User: How does this nanobody sit on its target, general secretion pathway protein GspF from a Gammaproteobacteria bacterium?

Target: MAIRNRARNEEEFIYLINQALDEIFDLRAAIEYDEEFMDNAAMIVEPLNNGLTRLLNAVKSGEYKIGEGDYIEFLHILKNTDQRAIPFWSVLKLILDTHNKGYQEEE

Starting nanobody: DVQLVESGGGLVHPGGSLRLSCAASGRTISSFNMGWFRQAPGKDREFVAAIFKYSGRTYYADSVQGRFTISRDNDKNSVYLQMNSLKPEDTAVYYCAASSGFGPIIRAEEYDYWGRGTQVTVSS

Here is the predicted structure of the unmutated complex.
């Protein structure tokens, strides 16, 4: 089976964004419980939450066009973030790649 | 390590209902994402429904939204799929699956553990 590096369509894109927001909610709870261990994650949680929420709303409203606008610029923080601080990194990468490269048609 | 066994499949007329069960053994499912996938003859396995670990948020394929309900009972170590308003297009082998990872739960490749499947046939 071909490895899919991007969402196949808008439906899947929305599912990925929703999952990322769910993972952030869990991550926020963990940070509040043990702030010393999760210091690196604390700096990124609010930017990720705010950016993903804005993106989700734009996709649902029809305002978002694949590859356009500044809707994924919040993800630039991933370039300087330890992947171990973000267990769901692969979901965020799928979102980023979908924006940059477009939907991946099924084959 | 964890074993999944589906049950509840069968033959039903269009518009009917079935309830699929997935019993897990070996490990508790409380920290697993659990999913249902289906495969019709000659087609690729497709996502049907998933329930997110911890929060219990549910995800559904558009083709089943509003008709199917996934649920989890941690005390019975089981997952269920209530299927209402069944259509001939729902005919498939239905698979229960589990993932302990953090990848996209709508994708079959994320799931490490699979049941053997149960046949659902919707026919007049």
């Amino acid at each position: 089976m071909a490895i899919r590096n991007r969402a196949r369509n808008e439906e899947e894109f929305i599912y990925l964004i929703n999952q990322a927001l769910d993972e952030i909610f869990d991550l926020r709870a963990a940070i509040e419980y043990d702030e010393e261990f999760m210091d690196n994650a604390a700096m990124i949680v609010e930017p990720l939450n705010n950016g993903l929420t804005r993106l989700l709303n734009a996709v649902k409203s029809g305002e978002y066009k694949i590859g356009e606008g500044d809707y994924i610029e919040f993800l630039h923080i991933l370039k300087n973030t330890d992947q171990r601080a973000i267990p769901f990194w692969s979901v965020l990468k799928l979102i980023l790649d979908t924006h940059n490269k477009g939907y991946q048609e099924e084959e | 390590d964890v074993q999944l066994v589906e049950s509840g499949g069968g033959l039903v007329h269009p518009g009917g209902s079935l309830r699929l069960s997935c019993a897990a053994s070996g490990r508790t499912i409380s920290s697993f994402n659990m999913g249902w996938f289906r495969q019709a003859p000659g087609k690729d396995r497709e996502f049907v429904a998933a329930i997110f670990k911890y929060s219990g948020r549910t995800y559904y394929a558009d083709s089943v939204q509003g008709r199917f309900t996934i649920s989890r009972d941690n005390d019975k170590n089981s997952v269920y799929l209530q299927m209402n308003s069944l259509k001939p297009e729902d005919t498939a082998v239905y698979y229960c699956a589990a993932s302990s990872g953090f990848g996209p739960i709508i994708r079959a490749e994320e799931y490490d553990y699979w049941g053997r499947g149960t046949q659902v046939t919707v026919s007049s």

Model: All structures and outcomes here are computed, and no binding is measured. Numbering is sequential along each chain, without an antibody scheme.

The binder lies against a target helix. In CDR2, F52, R57 and Y59 gather around the target's D22. In CDR3, the backbone of G103 and I105 hydrogen-bonds to the target's Q19, F102 rests on P87 and F88, and R107 reaches the target's N-terminal stretch.

User: What does R57Y do?

Model: The modelled interface deteriorates sharply, and the mutant cannot be placed reliably. The binder's R57 lies against the target's N18 and forms a salt bridge with D22. Tyrosine has no positive charge to offer, which may be costly in this setting.

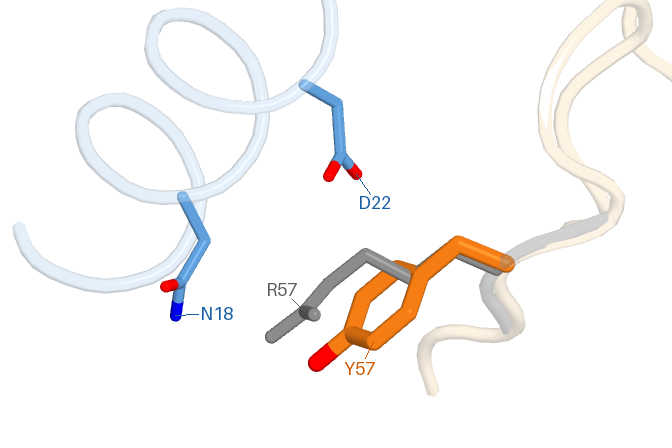
R57Y laid onto the earlier pose near the target's N18 and D22, with the old side chain gray, the new one orange and target residues blue. Dashes in these pictures mark polar contacts in a single prediction; the text follows the consensus of the predictions, so the two can differ.

User: And R107K, in CDR3?

Model: The modelled interface is about as good as before. Arginine bridges to the target's E12, touches R4 and L94, and hydrogen-bonds to the backbone of R4 and R6. Lysine merely grazes R4 through R6, but new contacts elsewhere, including a backbone hydrogen bond between the binder's S55 and the target's D26, may compensate. The starting design remains the running best.

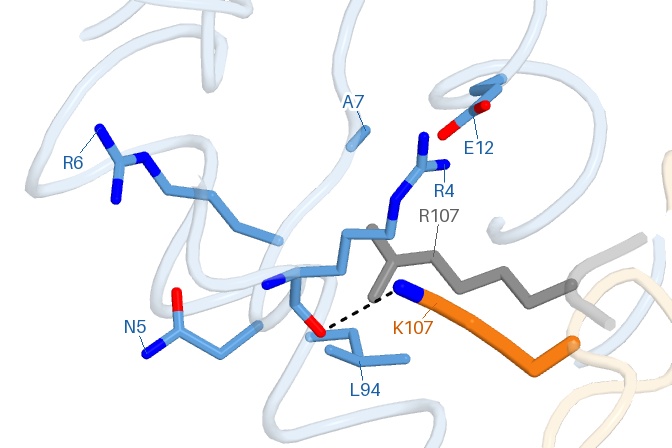
R107K with the target's R4, R6, E12 and L94.

User: How does I105S fare?

Model: It brings a large deterioration in the modelled interface, with no dependable pose. The binder's I105 meets the target's Q19 through both packing and a backbone hydrogen bond. A polar hydroxyl may be poorly suited to that spot.

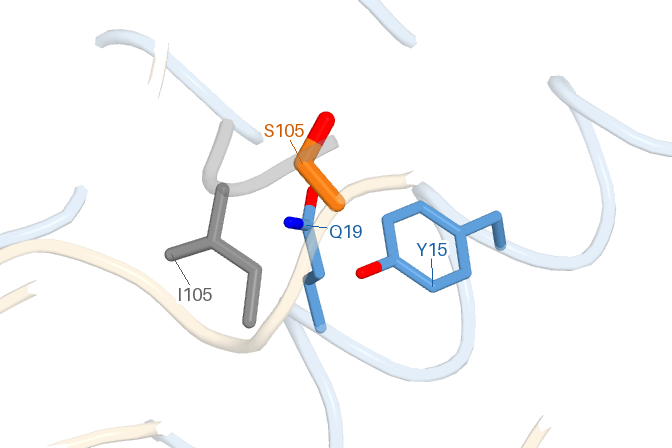
I105S beside the target's Y15 and Q19.

User: What about its neighbour, with P104D?

Model: Here too the modelled interface deteriorates greatly, and the binder's placement is uncertain. P104 sits against the target's L94. Aspartate probably puts a charge against a hydrophobic surface, while also giving up proline's restraint on the loop.

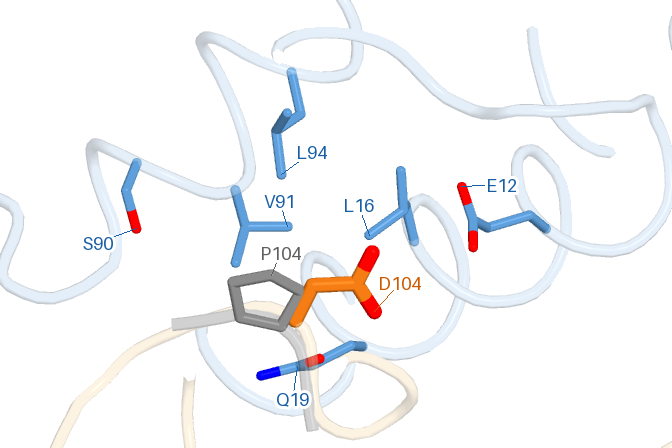
P104D laid onto the earlier pose near the target's Q19, V91 and L94.

User: What happens with Y54H, in CDR2?

Model: The modelled interface improves, making this mutant the running best. Tyrosine and histidine both only brush the target's D26, so the contacts do not explain the gain.

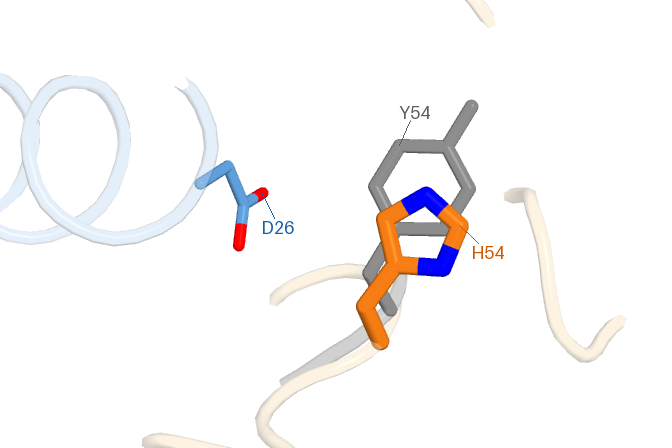
Y54H next to the target's D26.

User: With H54 in place, what does I105V do?

Model: It makes the modelled interface deteriorate. Valine keeps both the backbone hydrogen bond and the packing with the target's Q19, leaving no obvious cause. I105 stays.

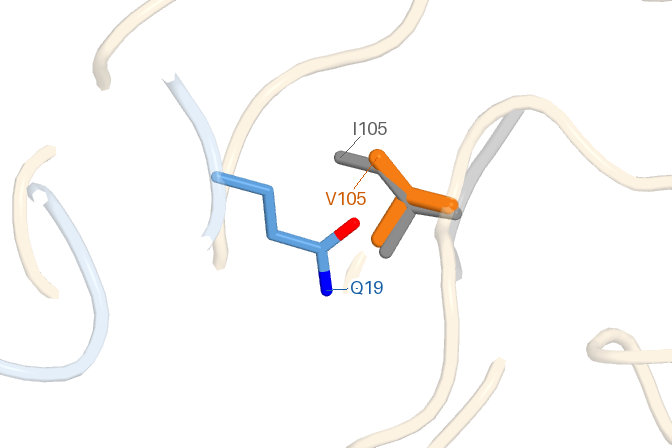
I105V against the target's Q19.

User: And Y59R?

Model: The modelled interface deteriorates. The binder's Y59 lies along the target's N18 and Q19, hydrogen-bonding to their backbone and to D22. Arginine still touches N18 and makes a salt bridge with D22, but gives up the backbone bonds.

The binder's H54 and S55 gain contacts, while its K53 loses a salt bridge to the target's E23 and its R57 stops packing against D22. The new charge pair apparently fails to repay these losses.

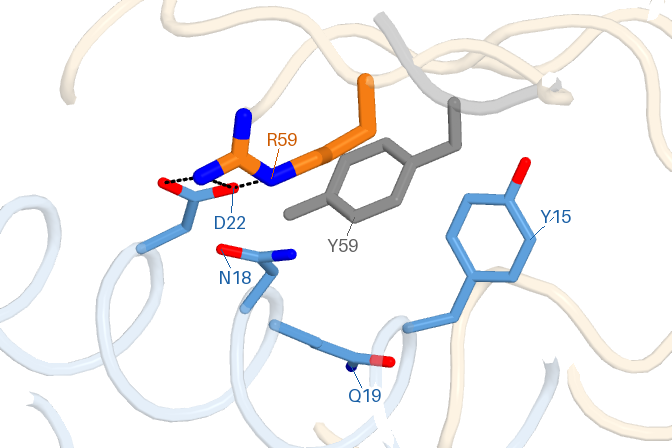
Y59R among the target's Y15, N18, Q19 and D22.

User: How about R107Y?

Model: With this mutation the modelled interface improves, and the running best now carries Y54H/R107Y. Arginine pairs with the target's E12 but also sits near the like-charged R4. Tyrosine rests against both and hydrogen-bonds to E12. It plausibly keeps a useful polar contact while relieving the repulsion.

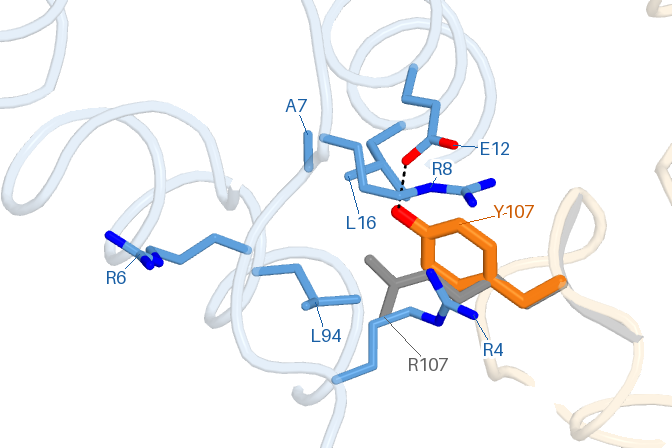
R107Y with the target's R4, R6, E12 and L94.

User: What comes of F52M?

Model: The modelled interface shows little net change. The binder's F52 covers the target's D22, E23 and D26, whereas methionine leans on Q19. The binder's S55 takes up a hydrogen bond to D22 as Y59 drops one, and K53 loses its bridge to E23. These shifts seem to balance, and F52 is retained.

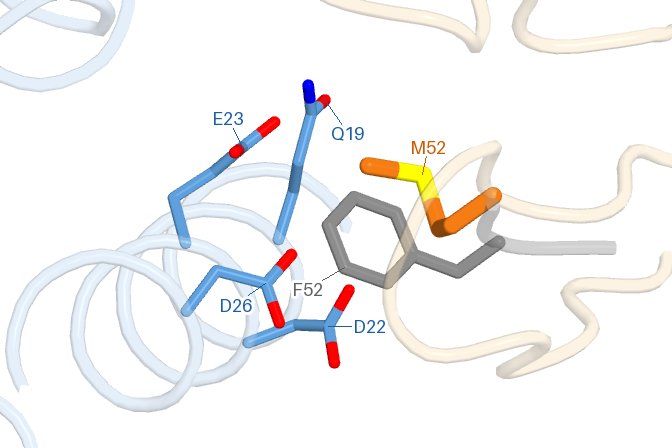
F52M near the target's Q19, D22, E23 and D26.

User: And Y107T?

Model: Threonine causes the modelled interface to deteriorate. It still touches the target's R4 but loses both the packing and the hydrogen bond with E12. Although it has a hydroxyl, it is probably too short to span the two residues as tyrosine does.

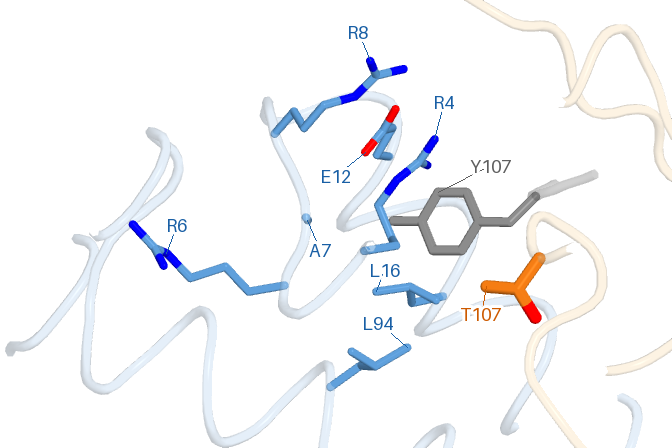
Y107T with the target's R4 and E12.

User: What does I105P do?

Model: The modelled interface deteriorates severely, leaving no trustworthy pose. Isoleucine's backbone hydrogen-bonds to the target's Q19. Proline lacks an amide hydrogen and restricts the loop's shape, and either could disrupt that bond.

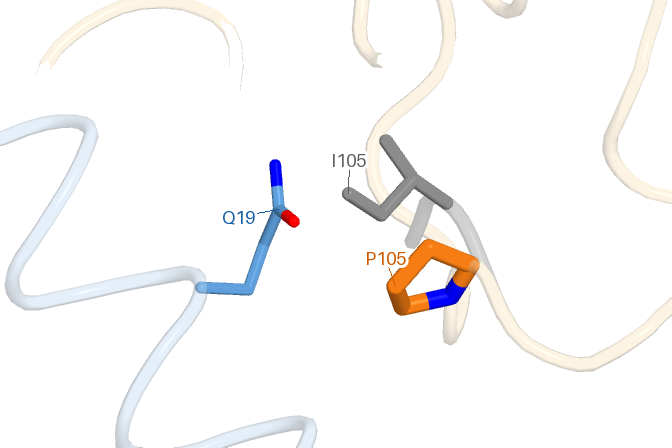
I105P beside the target's Q19.

User: How does F52L compare?

Model: It leaves the modelled interface about level. Leucine keeps phenylalanine's contact with the target's D22 but not those with E23 and D26, and the binder's K53 again loses its bridge to E23. A nonpolar side chain without a ring seems adequate in this pose, though the running best keeps F52.

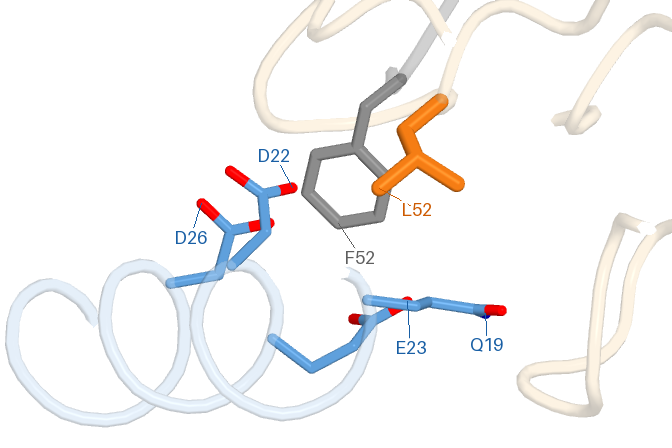
F52L near the target's Q19, D22, E23 and D26.

User: What does R57Y do on the Y54H/R107Y background?

Model: This time the modelled interface improves, and the mutant becomes the running best. Arginine's hydrogen bond to the target's N18 and salt bridge with D22 give way to tyrosine lying against Y15 and N18.

The pose also shifts. The binder's F52 leaves E23 and gains Y15, N18 and Q19, while its Y59 lets go of N18 and the Q19 backbone. Since the same mutation does badly in the starting design, H54, Y107 or both presumably make this arrangement accessible, but their roles cannot be separated.

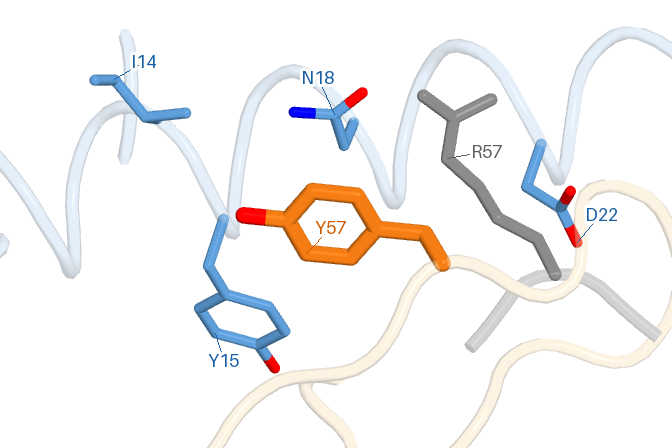
R57Y with the target's I14, Y15, N18 and D22.

User: In that pose, what about I105A?

Model: The modelled interface holds roughly steady. Alanine keeps the backbone hydrogen bond to the target's Q19 but loses the packing against Y15 and Q19, and backbone bonds to Y15 disappear at binder positions 105 and 106. Side-chain bulk thus appears dispensable here. The pose differs from the one in which valine and serine do poorly, so this gives no simple size rule. I105 remains.

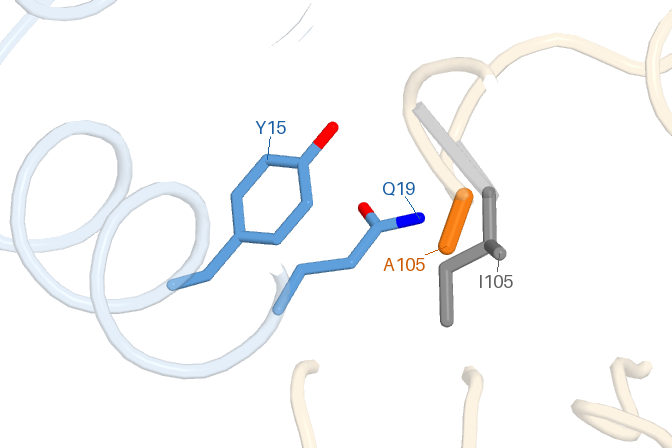
I105A beside the target's Y15 and Q19.

User: And F52R?

Model: A steep deterioration of the modelled interface follows, with no reliable placement. The binder's F52 now nestles against the target's Y15, N18, Q19 and D22. Arginine could in principle pair with D22, but a charged group probably fits this packed site badly.

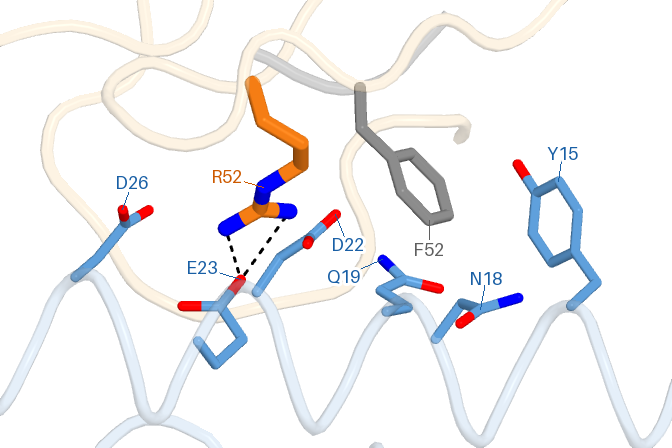
F52R among the target's Y15, N18, Q19 and D22.

User: What does Y57M do?

Model: The modelled interface deteriorates drastically, and no convincing pose emerges. The binder's Y57 presents a flat ring to the target's Y15 and N18. Flexible methionine may supply neither that surface nor the salt bridge arginine makes in the earlier pose.

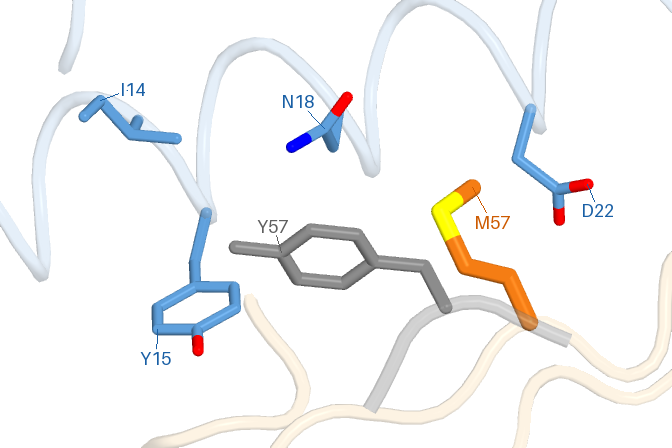
Y57M near the target's I14, Y15, N18 and D22.

User: Which design is best overall?

Model: It is Y54H/R57Y/R107Y. Its modelled interface improves greatly on the start, although confidence in the prediction is only moderate.

Best design: DVQLVESGGGLVHPGGSLRLSCAASGRTISSFNMGWFRQAPGKDREFVAAIFKHSGYTYYADSVQGRFTISRDNDKNSVYLQMNSLKPEDTAVYYCAASSGFGPIIYAEEYDYWGRGTQVTVSS

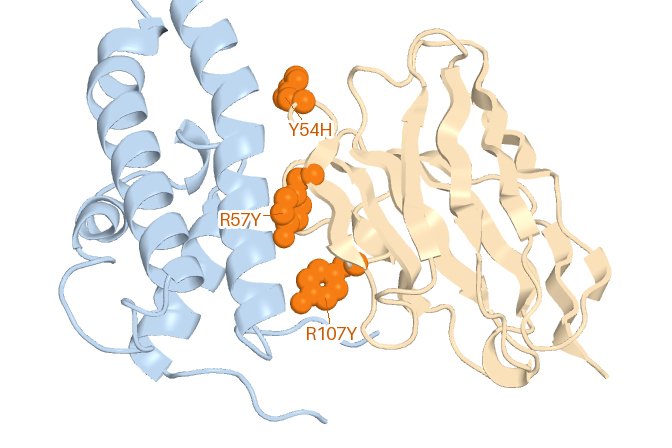
The whole final complex, with the target pale blue, the binder pale orange and side chains that differ from the start as orange spheres.

User: So what does this target want from a binder?

Model: The predictions favor aromatic packing around the target's Y15 and N18, supplied by the binder's F52, Y57 and Y59, with polar partners for the acidic patch further along the helix. There, the binder's K53 bridges to E23 and D26, H54 hydrogen-bonds to D22 and D26, and S55 to D22. Position 52 tolerates methionine or leucine in the earlier pose, while tyrosine at 57 helps only once H54 and Y107 are present.

In CDR3, they favor a backbone at 103, 105 and 106 that can hydrogen-bond to the target's Q19 and Y15, with isoleucine or, in the shifted pose, alanine at 105. Proline suits 104, against the target's V91 and L94, while F102, which no mutant tests, covers P87 and F88. Tyrosine suits 107, where it ends up against the target's M1 and I3 and bonded to the R4 backbone.

They disfavor serine, proline or valine at 105, aspartate at 104, threonine at 107 and methionine at 57. Arginine at 52 or 59 also fares poorly despite the acidic residues nearby, so on this target a complementary charge seems a poor trade for a well-seated ring.